Researcher: The target is an SRPBCC domain-containing protein from Caulobacterales.

Target sequence: MATVQVSRLIPAQAADVWRTLTSREGMKAYMLGADVQTDWRVGGPITMRGEYDGKAFEDRGEVRSFEPQRCLSYTHRSSGAPGGEHLVTFELAPEEGGALVTVTQASADGAEHPSDTEHRAQYEKTWAMMLEGLEKAVVR

Starting binder sequence: SEEEAKKEAKKKEKESFETLDKLVEKVKKVKTIEETKALMKEAKAFFKKIIKAVDEHGPDSPFFEIYIQMMYIKLKLEDILEELEAQ

Predicted complex (target, then binder):
Amino acid sequence: MATVQVSRLIPAQAADVWRTLTSREGMKAYMLGADVQTDWRVGGPITMRGEYDGKAFEDRGEVRSFEPQRCLSYTHRSSGAPGGEHLVTFELAPEEGGALVTVTQASADGAEHPSDTEHRAQYEKTWAMMLEGLEKAVVR
Amino acid sequence: SEEEAKKEAKKKEKESFETLDKLVEKVKKVKTIEETKALMKEAKAFFKKIIKAVDEHGPDSPFFEIYIQMMYIKLKLEDILEELEAQ
Repeated sequence: MATVQVSRLIPAQAADVWRTLTSREGMKAYMLGADVQTDWRVGGPITMRGEYDGKAFEDRGEVRSFEPQRCLSYTHRSSGAPGGEHLVTFELAPEEGGALVTVTQASADGAEHPSDTEHRAQYEKTWAMMLEGLEKAVVR
Repeated sequence: SEEEAKKEAKKKEKESFETLDKLVEKVKKVKTIEETKALMKEAKAFFKKIIKAVDEHGPDSPFFEIYIQMMYIKLKLEDILEELEAQ
């Protein structure tokens, strides 16, 4: 199974979590300094620019859904990545003690790709670390 | 040979994921400023090796996933140190 799903209860109001999740400044804080540019228009672009050891990288995608304080999704593709393009979905649910944030990574074409299956556990760890970073950015 | 190089790359990947997992477990256990600073040095040394591996194998390799996790580990250790120093 190649689909990855990770959740974290963040002790903050859903509105604050959503603002951090979707704003350029918020995304930069939890995405390792990456500059994410989008107007969150469904069908419009989402572009993520960053640097790793002085090398510029740019990942491009398309916004697939955007429901304020409830759900957003976008496609994501690293150049040359085996397994192809991913669909990333964030969902927020208000719960006692805060907001439950769930991130799901699936293939954008709905097919199972061996590379995604092989590395499923590592993707889970990365998303868990990213959600911890999101909490830190919200509560600061 | 090309076959031997592929086997060596896969072995290095496996060893690198094992090292990463051990670092993650150590991060959970640090309690003192001295332990945290020592672990930061260890993480920095490993991070340099991973950067070289990403340069060699490309950003679509499994080494890139390790690189991303190491960036979060670095931030986590900095936060732990800051908290400990504030006590």

Modeller: The structures and binding effects here are all model predictions, and experiments might show something different.

Researcher: What happens with K10->R in the binder's first helix, plus E65->D and Y67->F in its third?

Modeller: Predicted affinity decreases sharply. Originally, binder K10 forms a salt bridge with target E118, binder E65 hydrogen-bonds to target T126, and binder Y67 lies against target Y52. The edits are chemically conservative, yet the variant cannot be placed reliably, so the cause is unclear. The starting design remains the running best.

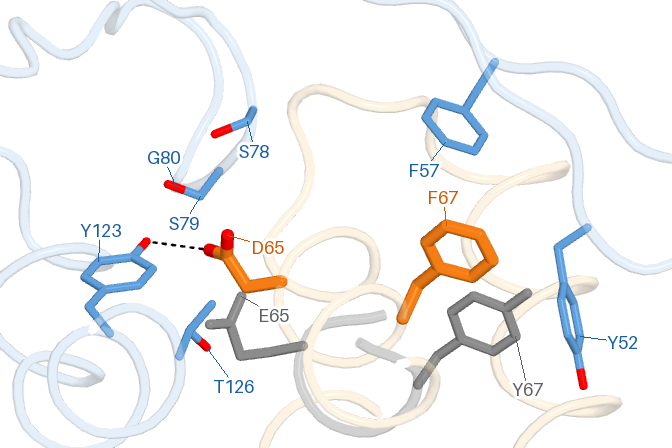
E65->D and Y67->F, with old side chains gray, new ones orange, and target residues including Y52, Y123 and T126 blue. Here and below, any dashes link polar atoms that lie close in one sampled model; the discussion ignores those that don't recur across predictions.

Researcher: What about V24->F in helix 1, with M71->Y and D79->Y in helix 3?

Modeller: That variant ranks far lower. The new rings at 24 and 79 turn glancing contacts with target M129 and K136 into packing, and position 71 stays against target L32. Binder P62 loses target H119, but the contacts do not readily explain so large a drop.

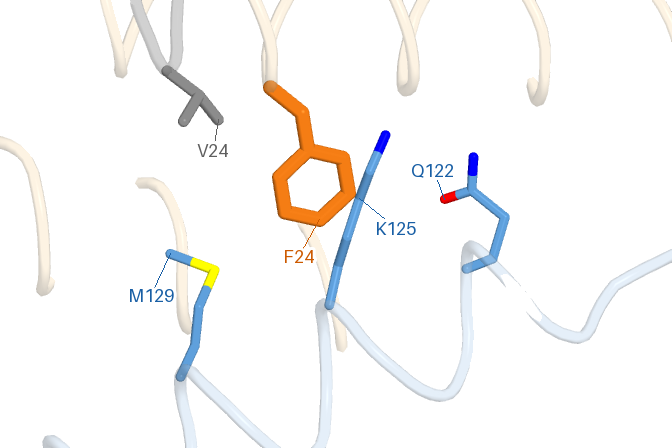
V24->F beside target Q122, K125 and M129.

Researcher: And F17->Y, D55->Y and Y72->K, one in each helix?

Modeller: The modelled interface deteriorates badly, leaving no trustworthy pose. The edits alter the ring resting on target Q122, remove the acid paired with target K55, and replace the tyrosine covering target L32, M129 and M130. Lysine may suit that hydrophobic patch poorly, though its effect is not isolated.

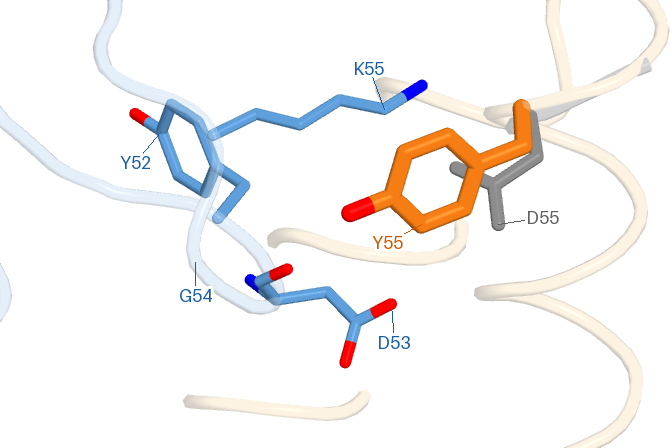
D55->Y near target Y52, D53 and K55, with the variant laid onto the earlier design's pose.

Researcher: How do I73->Y and D79->W in helix 3 fare?

Modeller: The variant is predicted to bind much more weakly. Beforehand, binder I73 rests on target M129 and binder D79 grazes target K136. The larger rings might crowd this region, but there is no dependable structure to confirm it.

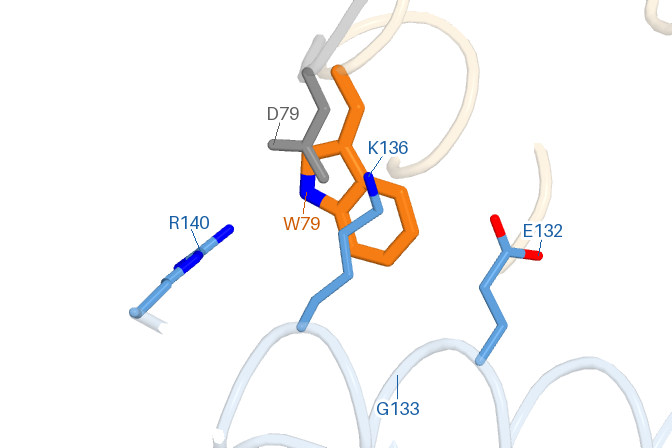
D79->W near target E132, K136 and R140.

Researcher: What about Y67->W and K76->G in the same helix?

Modeller: Predicted affinity increases, making this the running best. The broader ring at 67 reaches target E51 as well as Y52. Glycine gives up the salt bridge to target E132, and binder I68 loses target L32. Extra ring packing may compensate, but either edit could be responsible.

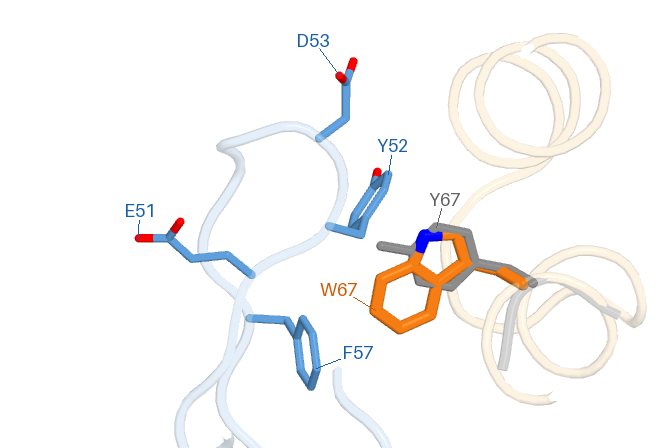
Y67->W among target E51, Y52, D53 and F57.

Researcher: From there, what do F17->N in helix 1 and Q69->I in helix 3 do?

Modeller: The variant ranks lower. Binder N17 keeps contact with target Q122 and adds a hydrogen bond. Isoleucine at 69 still packs against the target but cannot make glutamine's hydrogen bonds to its Q122 and T126, which plausibly contributes to the loss.

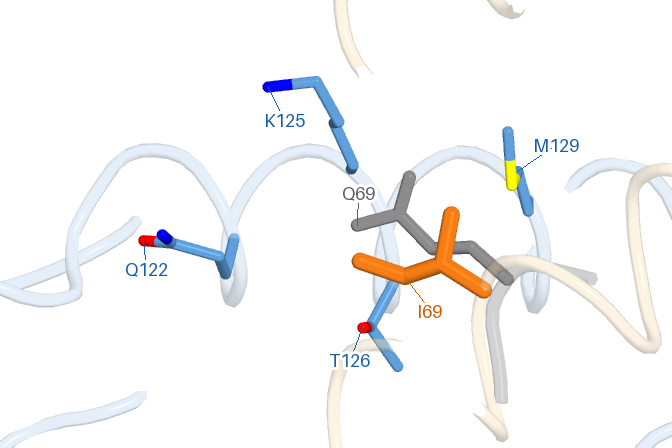
Q69->I facing target Q122, K125, T126 and M129.

Researcher: And D55->L in helix 2, with M71->Q and I73->V in helix 3?

Modeller: It is predicted to bind more weakly. Leucine removes a like-charge pairing with target D53, but also the salt bridge to target K55. Positions 71 and 73 keep similar contacts, while binder P59 gains target Y52 and G80. The lost bridge may outweigh those gains.

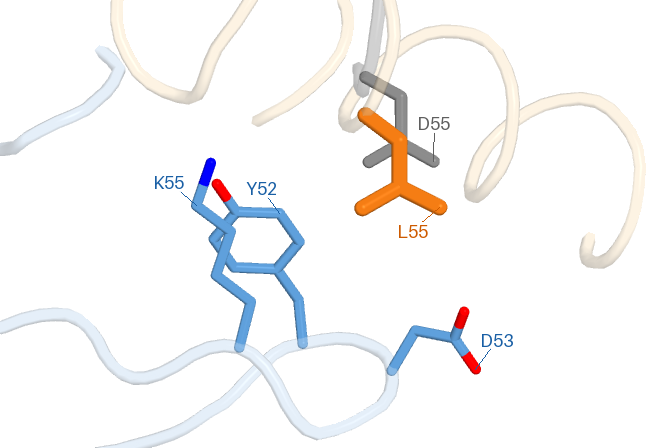
D55->L beside target Y52, D53 and K55.

Researcher: What about S61->F, in the loop before helix 3, with E85->K near that helix's end?

Modeller: The modelled interface improves, and both edits join the running best. Neither original residue contacts the target steadily. Binder K85 still does not, and binder F61 only brushes target S79 and G80. However, the binder repositions: its E13 hydrogen-bonds to target H119, and its F47 and I51 settle on target Y52, while some other contacts disappear. The benefit may therefore be indirect.

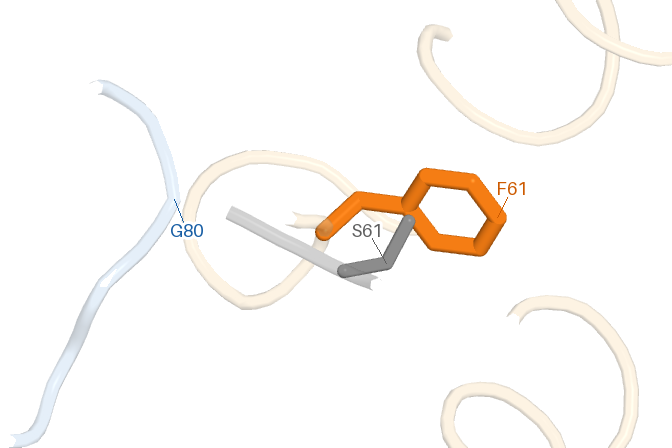
S61->F near target G80.

Researcher: What comes of F64->W, Q69->K and L75->S, all in helix 3?

Modeller: Predicted affinity decreases. Tryptophan at 64 keeps target F57 and H76 and adds M48 and S78, but leaves M130. Lysine at 69 retains a hydrogen bond to target Q122 and loses the one to T126. The small, polar serine gives up most of leucine's contact with target L32. Any of these losses could contribute.

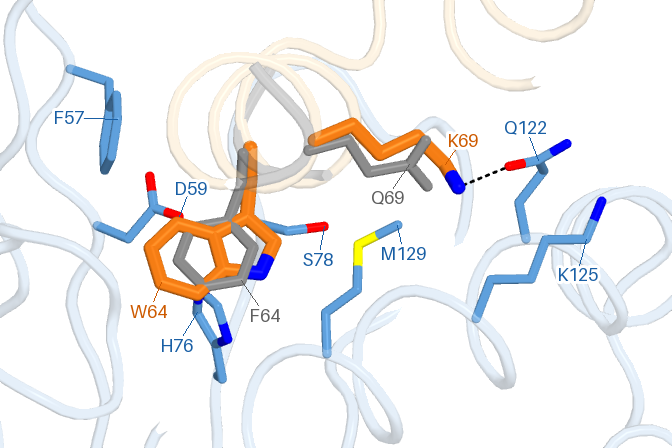
F64->W and Q69->K with target F57, H76, S78, Q122 and M129.

Researcher: How about P59->F and D60->E in the loop, together with W67->Y?

Modeller: This variant ranks higher and becomes the running best. Position 59 loses its faint contact with target G80, while binder E60 reaches target S115, despite the like charge of target E118 nearby. The restored tyrosine hydrogen-bonds to the target backbone at L32 and A34, where tryptophan uses that of E51. Binder F17 and F61 also gain target H119, and binder K48 pairs with target D53. No single edit can take the credit.

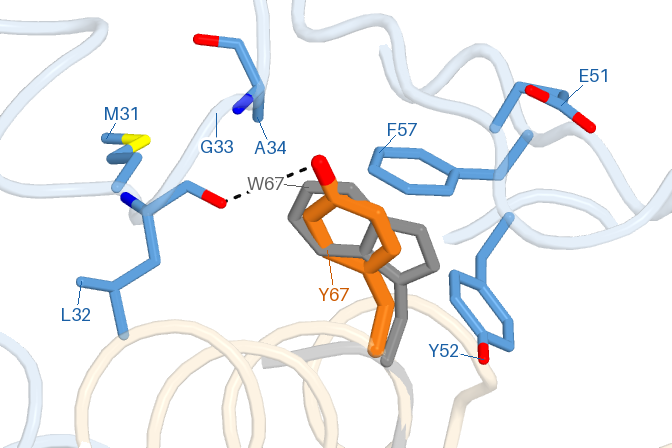
W67->Y among target L32, A34, E51, Y52 and F57.

Researcher: What if helix 3 takes E65->D and Y67->D?

Modeller: Predicted affinity is about the same, so the running best stands. Binder D65 stays against target Y123 and T126 and adds a hydrogen bond to the latter. Binder D67 loses tyrosine's hydrogen bonds and keeps only target F57. New contacts, including binder D21 with target Q122 and binder F64 with target M48, may offset that loss.

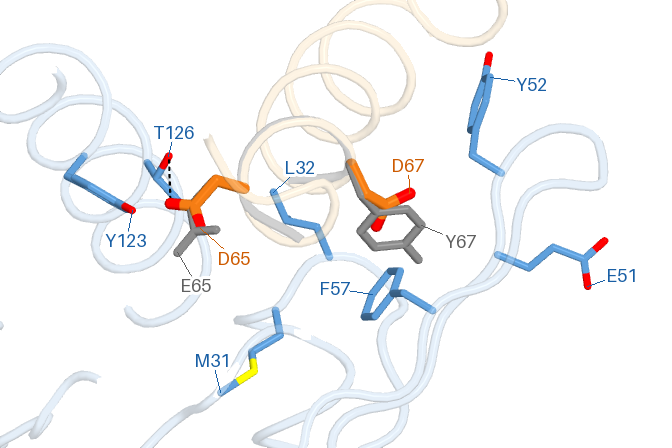
E65->D and Y67->D with target Y52, F57, Y123 and T126.

Researcher: And K7->A in helix 1, with F61->S in the loop?

Modeller: The modelled interface deteriorates greatly. Position 7 has no lasting contact either way. In the running best, binder F61 lies against target H119, Q122 and Y123, whereas serine only grazes H119. The binder shifts, its E13 leaving target H119 and its F47 leaving target Y52. Losing the ring is the likelier cause, since it appears to brace this pose.

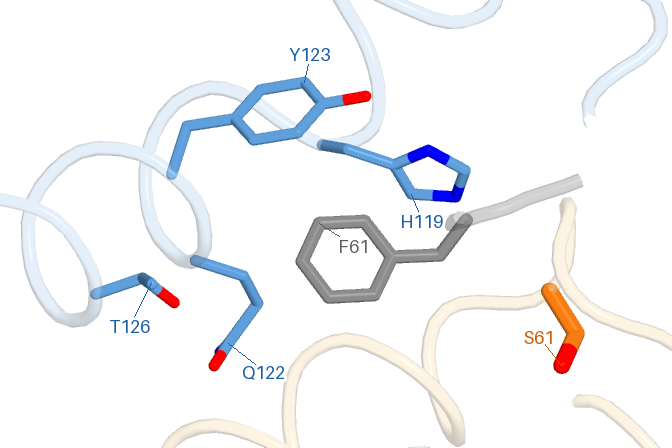
F61->S beside target H119, Q122 and Y123.

Researcher: What about F61->I, with L75->F in helix 3?

Modeller: The variant ranks about level, and neither edit is kept. Isoleucine holds target H119 and Q122, though not Y123, and position 75 still covers target L32. This suggests that hydrophobic bulk at 61 can serve without being aromatic.

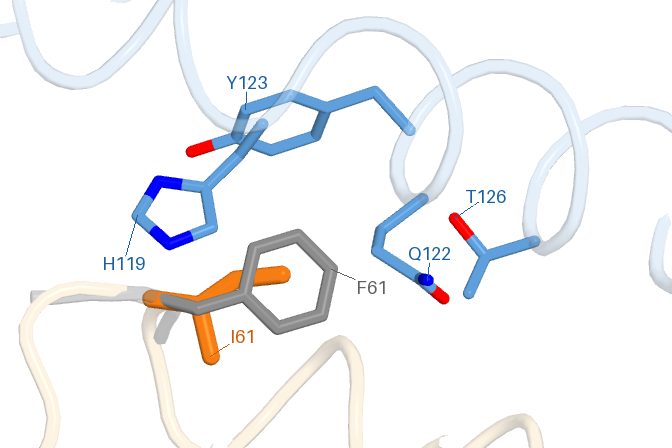
F61->I beside target H119, Q122 and Y123.

Researcher: How do F17->Y in helix 1 and Y67->W in helix 3 fare?

Modeller: Predicted binding hardly changes, and the running best stays. Either ring at 17 rests on target H119 and Q122. Tryptophan at 67 spreads across target L32, G33 and G50, but leaves Y52 and trades tyrosine's backbone hydrogen bonds for one to target E51. The exchange appears roughly even.

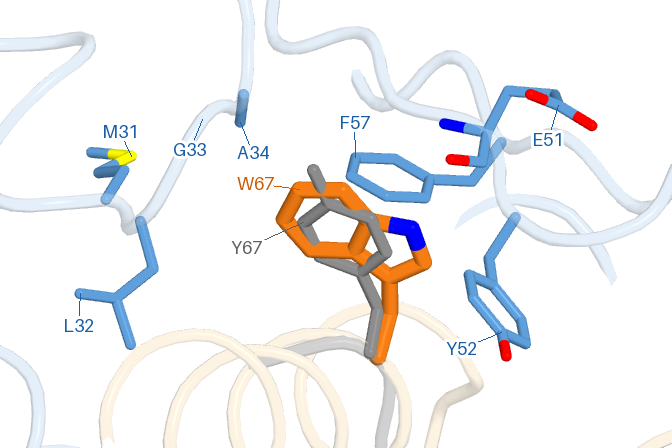
Y67->W among target L32, G33, A34, E51 and F57.

Researcher: And I68->P with Y72->W, both in helix 3?

Modeller: Predicted affinity decreases steeply. Binder I68 fits against target M31, L32, T126 and M130, while proline keeps only T126. Proline also lacks the backbone hydrogen that a helix uses for bonding, so it may distort this one. Tryptophan preserves most of tyrosine's contacts, including the hydrogen bond to target E132, leaving proline the stronger suspect.

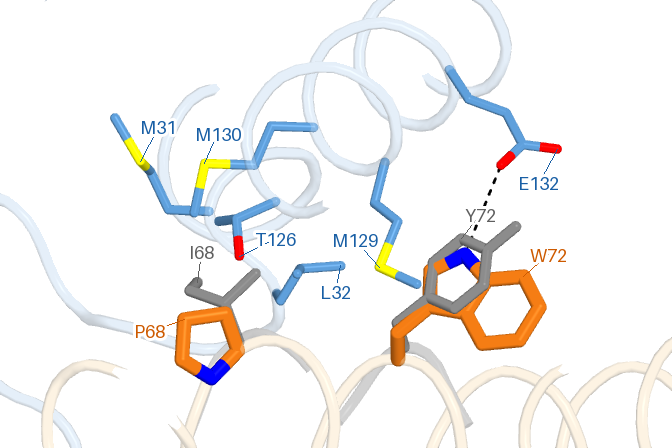
I68->P and Y72->W facing target M31, L32, T126, M129, M130 and E132.

Researcher: What about I51->L in helix 2, P62->S in the loop and I68->L?

Modeller: That variant is predicted to bind more weakly. Position 51 keeps target Y52 and K55, but serine loses proline's packing with target S78 and Y123, and leucine at 68 misses target M31. The bridge from binder K48 to target D53 also goes. Several small losses of fit may add up.

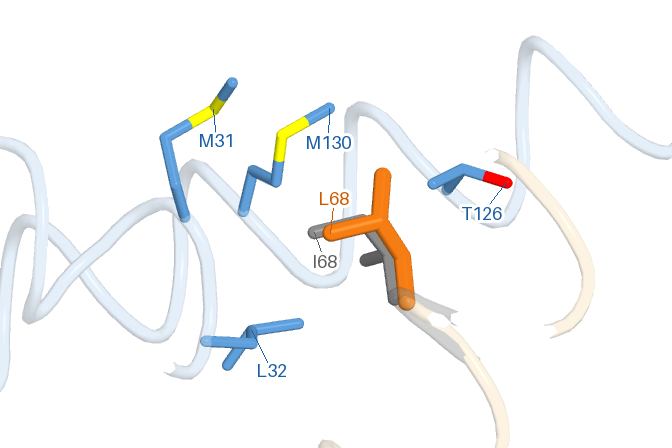
I68->L near target M31, L32, T126 and M130.

Researcher: And F17->L in helix 1, E60->Q in the loop and L75->M in helix 3?

Modeller: The modelled interface is about as good as before, so these edits are not adopted. Leucine keeps target Q122 but loses H119. Glutamine removes the like-charge pairing with target E118 and moves from target S115 to P82, while methionine stays on target L32. The gains and losses may cancel.

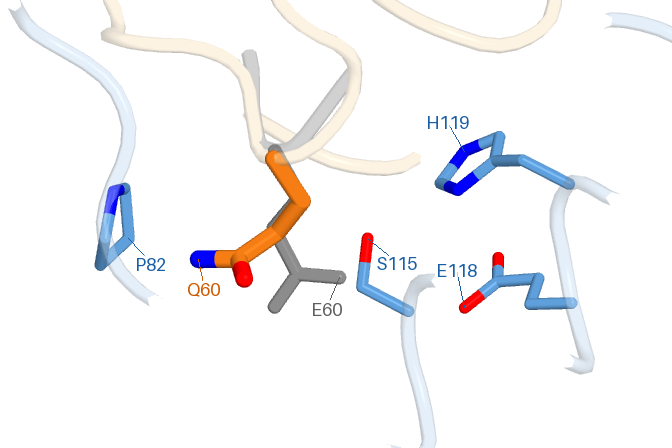
E60->Q near target P82, S115 and E118.

Researcher: Which design is best overall?

Modeller: It is the one carrying P59->F, D60->E, S61->F, K76->G and E85->K, with position 67 back at tyrosine. It ranks far higher than the starting design, and its interface is predicted with confidence.

Final binder sequence: SEEEAKKEAKKKEKESFETLDKLVEKVKKVKTIEETKALMKEAKAFFKKIIKAVDEHGFEFPFFEIYIQMMYIKLGLEDILEELKAQ

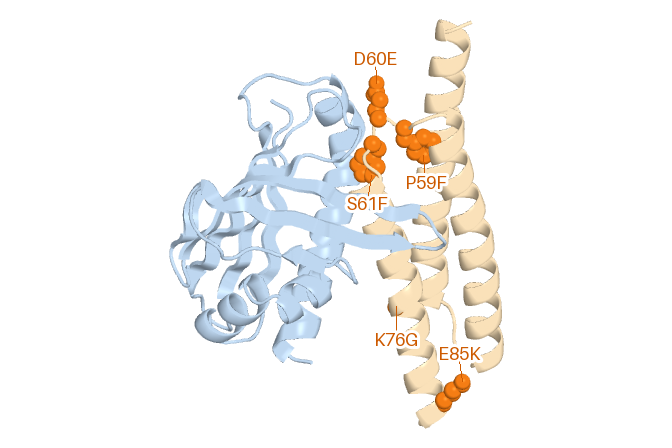
The final complex, with the target pale blue, the binder pale orange, and side chains that differ from the start as orange spheres.

Researcher: What does this target want from a binder?

Modeller: The predictions favor a hydrophobic face on helix 3, with binder F64, I68 and Y72 covering target M31, L32, F57, M129 and M130. In the loop, they favor phenylalanine or isoleucine at 61 against target H119 and Q122, with proline beside it. Around this core, the preferred design has binder Q69 hydrogen-bonding to target Q122 and T126, binder F47 and I51 against target Y52, and binder K48 and D55 pairing with target D53 and K55.

Binder positions 17, 60 and 67 appear more tolerant, and 75 accepts several hydrophobic side chains. The predictions argue against proline at 68, serine at 61, lysine at 72, replacing Q69 or D55, and large rings at 79. Because every variant combines edits, these preferences for individual positions remain inferences.